Side-chain swaps in a nanobody against a Luteimonas DUF2188 protein

The target is a DUF2188 domain-containing protein from Luteimonas.

Target sequence: MVRELIEVEASGDGWLVRGEGAALSCATKLQAIEQAHTLASRRYVETGRPTAVRVPVVGGMAVIVGACG

Starting nanobody, numbered sequentially along the chain: QVQLQESGGGLVQAGGSLRLSCAASGTTVSNNLNGWYRQAPGKEREFVATILPSGSTYYADSVKGRFTISRDNAKNTVYLQMNSLKPEDTAVYYCAVDPLSPRTRDLSGPYWGQGTQVTVSS

Predicted starting complex, target first:
């Protein structure tokens, strides 16, 4: 089963949460991470597919910071 | 300068417990996204657990119910309590921190510890 990624990205002056067919804008990285976890949990419940939240780290590659399934 | 030092690893029999510690300096753990990751030989580093400034926690399914991430703000230390250990938990465990700035303006990082070995024998 392929894991569905919910991605947090810097976007303009804020942050973007992107998933399959969805995008949300947030003012802060913390808000984006919180929304990403909510979306990941909702998607897992709705679809049965495992999900994960991926975020950028300072000076490095994006990392997983949460998972459902 | 941010420094993270893991401790508490070792050899333990299956079913046993260990508590890992990540002592931080140069940053305040209560303001950060703090996490634990692990890497077994020949495998990529994998997510284990995170804790947000709010206190919300998230776990990989493989450890949920057995591992607990926590922090002690007075000691500026993050913990991973590992119970009901299995041989598949054998890995080097790393703590990590993300300062959660509004923008990615800090050119340092990622901030990782040096790792502590956990070996679970059957």
């Amino acid at each position: 089963m392929v894991r569905e990624l919910i991605e947090v990205e810097a976007s303009g002056d804020g942050w973007l949460v992107r998933g399959e067919g969805a995008a949300l804008s947030c003012a802060t990285k913390l808000q984006a991470i919180e929304q990403a976890h909510t979306l990941a949990s909702r998607r897992y419940v709705e679809t049965g597919r495992p999900t994960a939240v991926r975020v950028p780290v300072v000076g490095g590659m994006a990392v997983i910071v949460g998972a459902c399934g | 300068q941010v420094q993270l030092q893991e401790s508490g690893g070792g050899l333990v029999q299956a079913g046993g417990s260990l508590r890992l510690s990540c002592a931080a300096s140069g940053t305040t753990v209560s303001n950060n996204l703090n996490g634990w990751y692990r890497q077994a030989p020949g495998k990529e580093r994998e997510f284990v657990a995170t804790i947000l400034p709010s206190g919300s926690t998230y776990y990989a399914d493989s450890v949920k119910g057995r591992f607990t991430i926590s922090r002690d703000n007075a000691k500026n230390t993050v913990y991973l309590q590992m119970n009901s250990l299995k041989p598949e938990d054998t890995a080097v465990y790393y703590c990590a921190v993300d300062p959660l700035s509004p923008r990615t303006r800090d050119l340092s990082g990622p901030y990782w510890g040096q790792g502590t070995q956990v070996t679970v024998s059957s």

All structures and binding changes described here are computational predictions, not experimental observations.

1. Q: What does swapping P to L at position 53, in the binder's CDR2, do? A: Predicted affinity falls sharply. P53 rests against the target's helix residue L30, whereas the leucine variant finds no reliable binding pose. Both side chains are nonpolar, so proline's compact ring or its restraint on the loop may be what matters. The starting design stays.

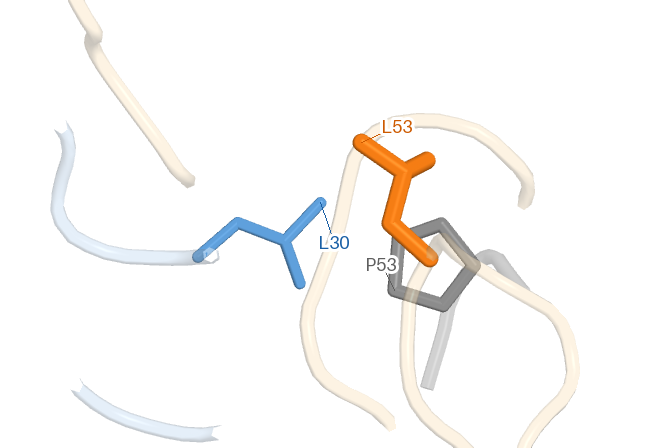
P to L at position 53 beside target L30, with the old side chain gray, the new one orange and target residues blue. Dashes in these pictures mark polar contacts in a single prediction; a bond that most other predictions lack is treated as absent in the text.

2. Q: How does Y to I at position 59, also in CDR2, fare? A: The swap is predicted to be neutral and is not kept. Either side chain only grazes target A67, which probably explains why trading a ring for a branched chain matters little.

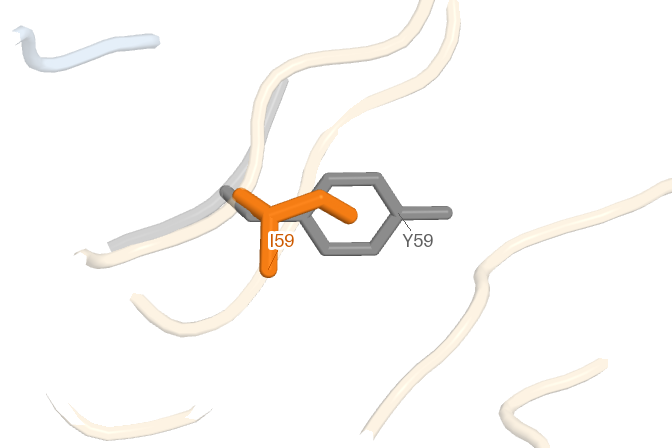
Y to I at position 59, with no target residue near enough to draw.

3. Q: What follows from S to R at position 54 in CDR2? A: Predicted affinity rises. Serine hardly reaches the target's helix residue E34, while arginine lies against it and forms a salt bridge. A long, positive side chain seems well suited to this acidic spot. The variant becomes the best design so far.

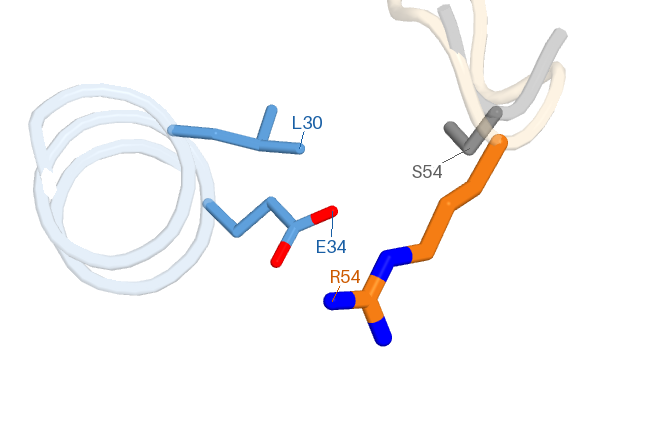
S to R at position 54, with target L30 and E34.

4. Q: What is the effect of L to Y at position 100 in CDR3? A: It is expected to reduce affinity greatly. L100 nestles against target K29 and L30, and with tyrosine the binder cannot be placed with confidence. The larger, rigid ring may fit this helix surface poorly. Leucine stays.

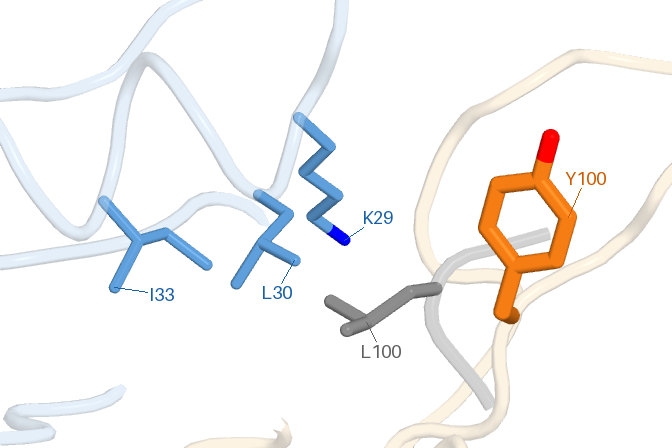
L to Y at position 100, laid onto the earlier design's pose, with target K29, L30 and I33.

5. Q: How does P to L at position 99 in CDR3 compare? A: It scores above the best design so far and is carried forward. P99 has no lasting target contact, but in a shifted pose the backbones of binder L99, L100 and S101 hydrogen-bond to target K29, and binder P102 meets target V57. In exchange, K29 loses its salt bridge to binder D98 and its packing with L100, and binder L52 leaves target I33. Removing proline plausibly frees the loop to present its backbone differently.

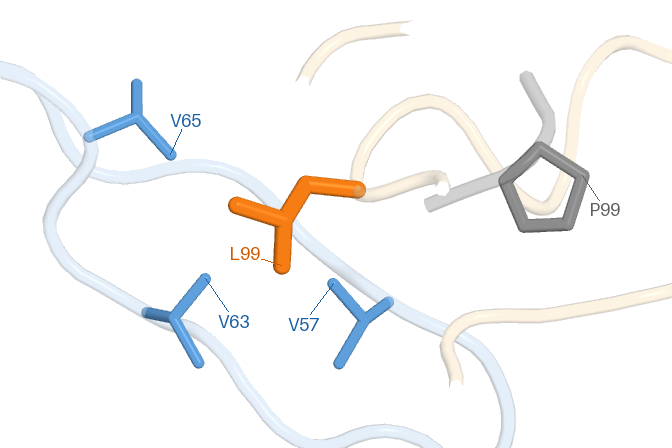
P to L at position 99, with the old binder laid onto the new pose near target V57, V63 and V65.

6. Q: With L99 in place, what does L to Y at position 100 do? A: Predicted affinity falls steeply, and the swap is dropped. Tyrosine still touches target L30 but lacks leucine's backbone hydrogen bond to K29. As the pose shifts, binder L33, F47 and D61 lose contacts with target V65, A67 and G69, respectively. New salt bridges, from binder D61 to target R3 and binder D98 to target K29, apparently cannot compensate.

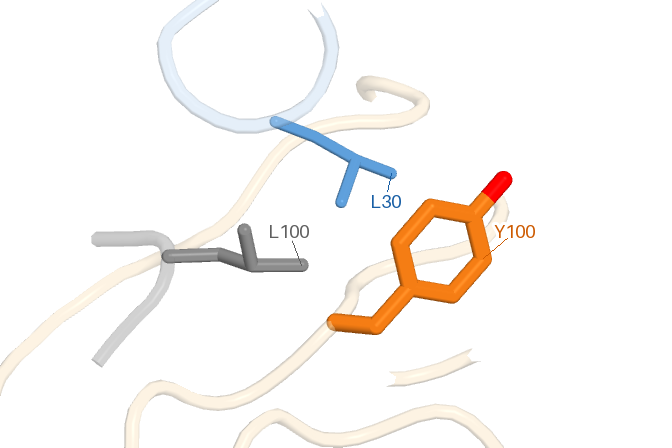
L to Y at position 100, with the old binder laid onto the new pose near target L30.

7. Q: What comes of R to H at position 54? A: The swap is predicted to be deleterious. Histidine, shorter and mostly uncharged, only brushes target E34, and the salt bridge disappears. Binder L100 also loses its hydrogen bond to target K29, and binder P102 leaves target V57 and V58. R54 is retained.

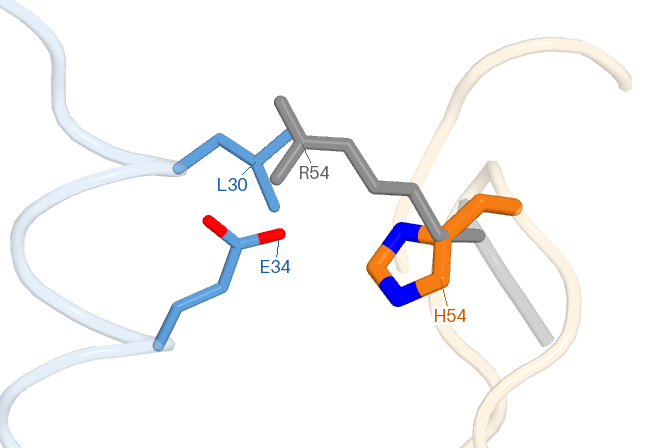
R to H at position 54, with target L30 and E34.

8. Q: How does the binder respond to Y to L at position 58 in CDR2? A: The variant scores far below the best design so far. Y58 lies against the target's helix residue H37, while leucine yields no trustworthy pose. The missing ring, the missing hydroxyl or both could be responsible. Tyrosine stays.

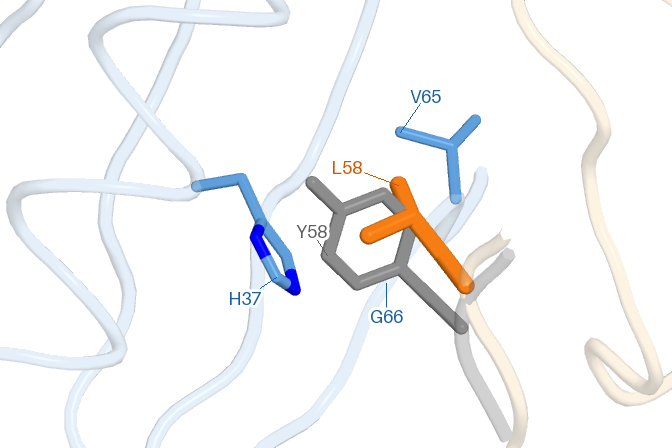
Y to L at position 58, with target H37, V65 and G66.

9. Q: What happens with S to D at position 101 in CDR3? A: It is predicted to be strongly deleterious and is set aside. The backbone of S101 hydrogen-bonds to target K29, whereas aspartate makes no persistent contact. The pose shifts, and binder L33, D61 and L100 lose contacts with target V65, G69 and K29, respectively, although binder D98 and D106 gain bonds to K29. Extra negative charge may rearrange a loop that already carries aspartates.

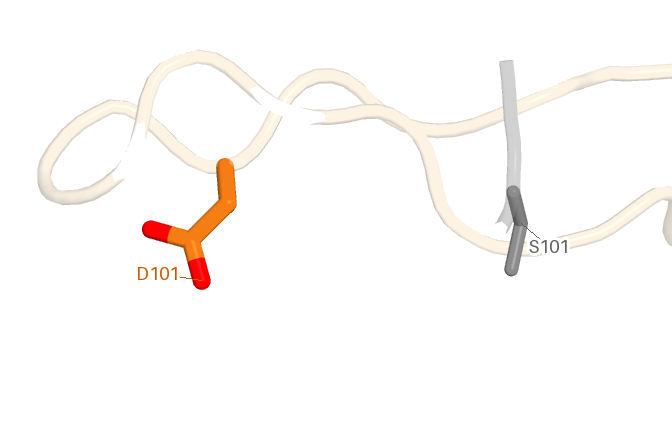
S to D at position 101, with the old binder laid onto the new pose and no target residue near enough to draw.

10. Q: What does L to M at position 33 in CDR1 change? A: It is expected to reduce affinity, so leucine stays. Both side chains sit against target I33 and V65, but elsewhere binder P102 loses target V57 and V58, and binder P110 loses V58. Branched leucine may seat the binder on this nonpolar patch better than flexible methionine does.

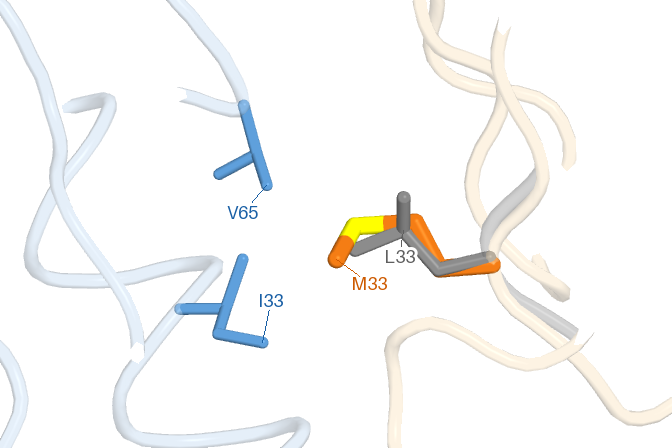
L to M at binder position 33, with target I33 and V65.

11. Q: Where does R to G at position 54 leave the design? A: Predicted affinity falls, and R54 stays. Glycine has no side chain to reach target E34, and binder P102 comes away from target V57 and V58, though binder L52 gains target L30. Together with serine and histidine, this points to the salt bridge as arginine's likely advantage.

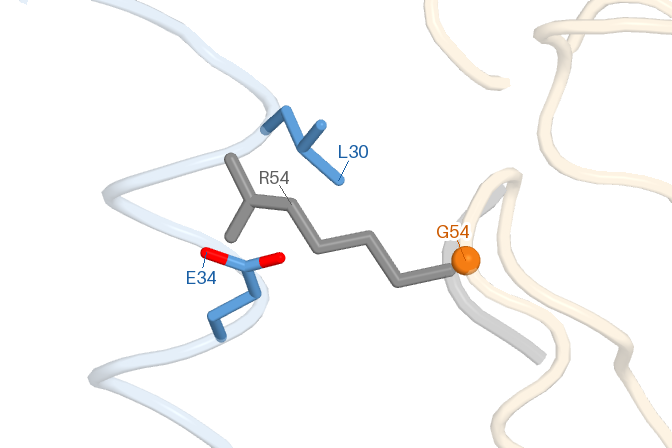
R to G at position 54, with target L30 and E34.

12. Q: What about L to H at the binder's position 33? A: This variant scores far below the best design so far and is discarded. Leucine's packing against target I33 and V65 gives way to a hydrogen bond with target K29, in a different pose altogether. A polar ring seems a poor match for the hydrophobic patch.

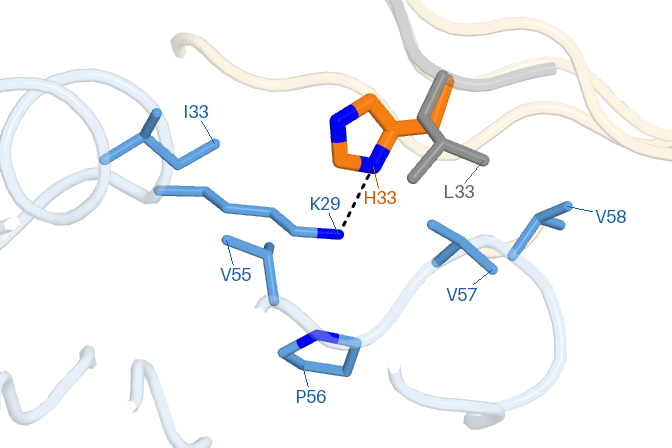
L to H at binder position 33, with the old binder laid onto the new pose near target K29, I33 and V55 through V58.

13. Q: How does Y to F at position 58 fare? A: It is predicted to be deleterious and is not kept. Phenylalanine meets target H37 just as tyrosine does, so the contacts do not explain the drop. Since only the hydroxyl is removed, a polar group may be useful here.

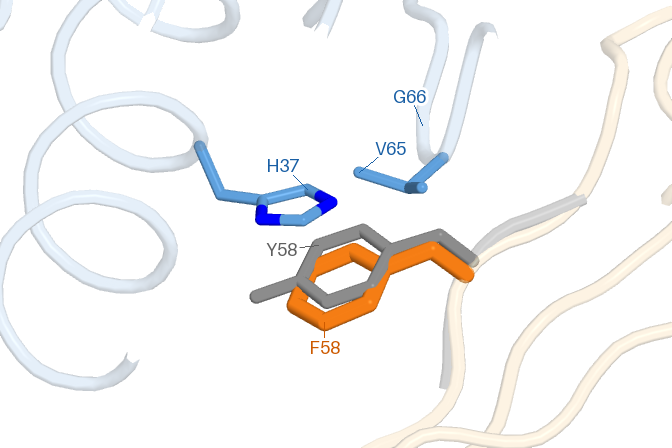
Y to F at position 58, with target H37, V65 and G66.

14. Q: What results from D to L at position 98 in CDR3? A: The swap is expected to enhance affinity and is carried forward. D98 has no stable target partner in the best design so far, while leucine reaches V57 in a target loop. The pose shifts, bringing binder L52 against target I33 and E34 and letting binder S56 hydrogen-bond to E34. Binder F47 leaves target I64, and binder L100 and S101 give up their hydrogen bonds to target K29. Replacing a charge with a hydrophobic group beside valine plausibly helps outweigh these losses.

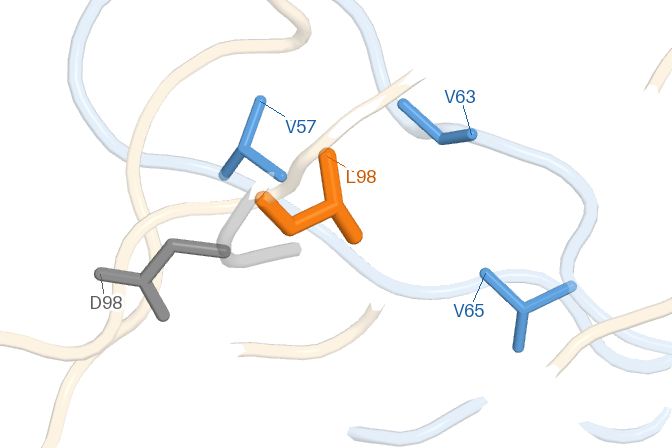
D to L at position 98, with target V57, V63 and V65.

15. Q: With L98 in place, what does Y to L at position 58 do? A: Predicted affinity falls a long way, so tyrosine stays. Leucine keeps contact with target H37, but binder T50 and D61 lose their hydrogen bonds to the backbone of target V65 and G69. Touching H37 appears insufficient to hold the neighboring interface in place.

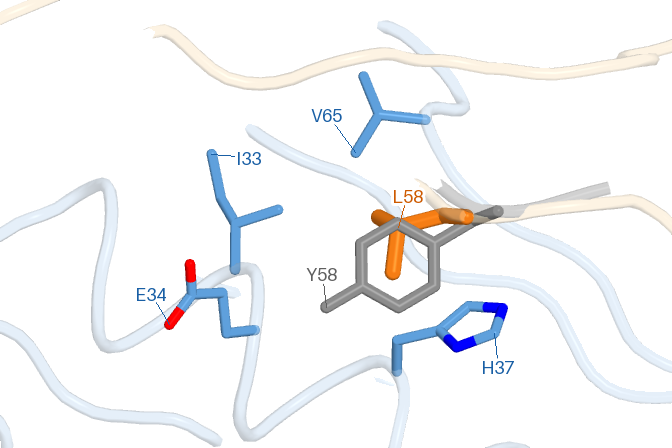
Y to L at position 58, with target I33, E34, H37 and V65.

16. Q: And Y to N at position 58? A: It scores about level with the best design so far, which stays unchanged. Asparagine retains target H37, adds contact with G66 and hydrogen-bonds to the backbone of A67. Binder F47 regains target I64 and binder G109 bonds to the backbone of target V58, while binder S56 loses target E34. Tyrosine and asparagine share a polar end that leucine and phenylalanine lack, suggesting that polarity matters more here than a ring.

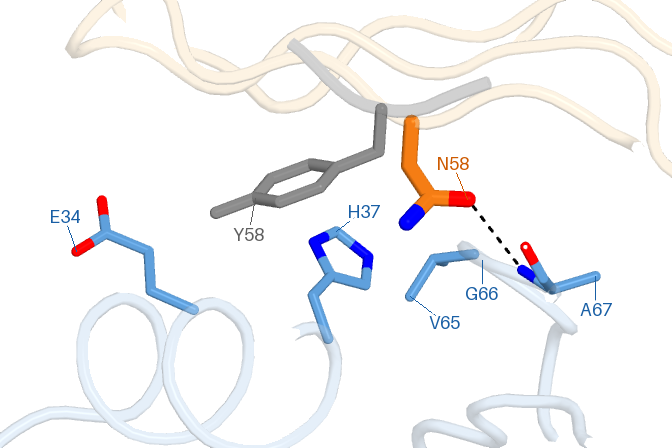
Y to N at position 58, with target E34, H37, V65, G66 and A67.

17. Q: What is the effect of D to T at position 106 in CDR3? A: It is expected to reduce affinity and is not adopted. D106 touches target W15 and V58 and forms a salt bridge with K29. Threonine instead makes a backbone hydrogen bond to K29 and lies along target P56, V57 and V58. Despite some gains elsewhere, binder S56, L98 and L100 lose target E34, V57 and L30, respectively. The charge pair probably helps anchor the loop.

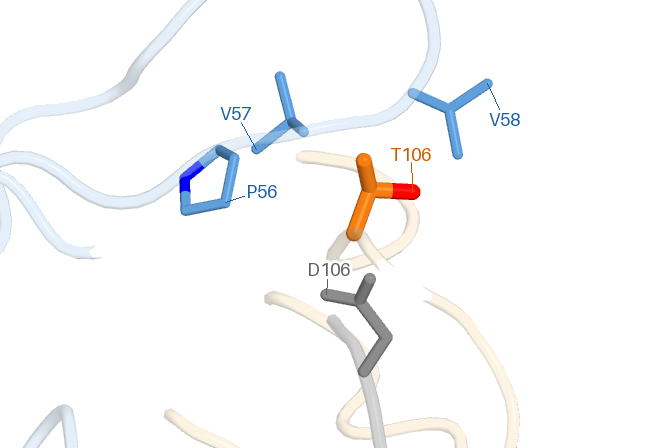
D to T at position 106, with the old binder laid onto the new pose near target P56, V57 and V58.

The best design overall combines S to R at position 54, D to L at position 98 and P to L at position 99. Its predicted affinity is far above that of the start, and its interface is modelled with confidence.

Final sequence: QVQLQESGGGLVQAGGSLRLSCAASGTTVSNNLNGWYRQAPGKEREFVATILPRGSTYYADSVKGRFTISRDNAKNTVYLQMNSLKPEDTAVYYCAVLLLSPRTRDLSGPYWGQGTQVTVSS

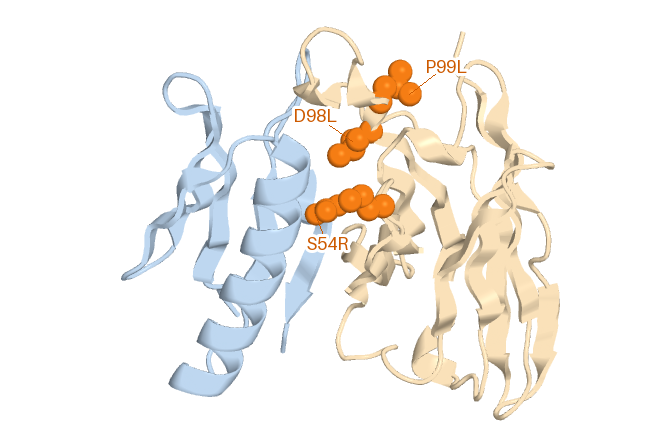
The final complex, with the target pale blue, the binder pale orange and side chains that differ from the start as orange spheres.

What does this target want from a binder? Along its C-terminal stretch, the predictions favor hydrogen bonds from binder Y37, T50 and D61 to the backbone of I64, V65 and G69, with binder F47 covering V65 through A67. Its nonpolar surfaces are best met by leucine at binder position 33 for I33 and V65, at 52 for I33, at 98 for V57 and at 100 for L30, which binder P53 also touches. Leucine is favored over proline at 99, perhaps for loop shape.

Charges are favored where they have a partner, as with binder R54 at target E34 and binder D106 at target K29. Position 58, beside target H37, does best with polar-tipped tyrosine or asparagine. The predictions argue against leucine or phenylalanine at 58, methionine or histidine at 33, leucine at 53, tyrosine at 100, aspartate at 101, and removing the charge at 54 or 106.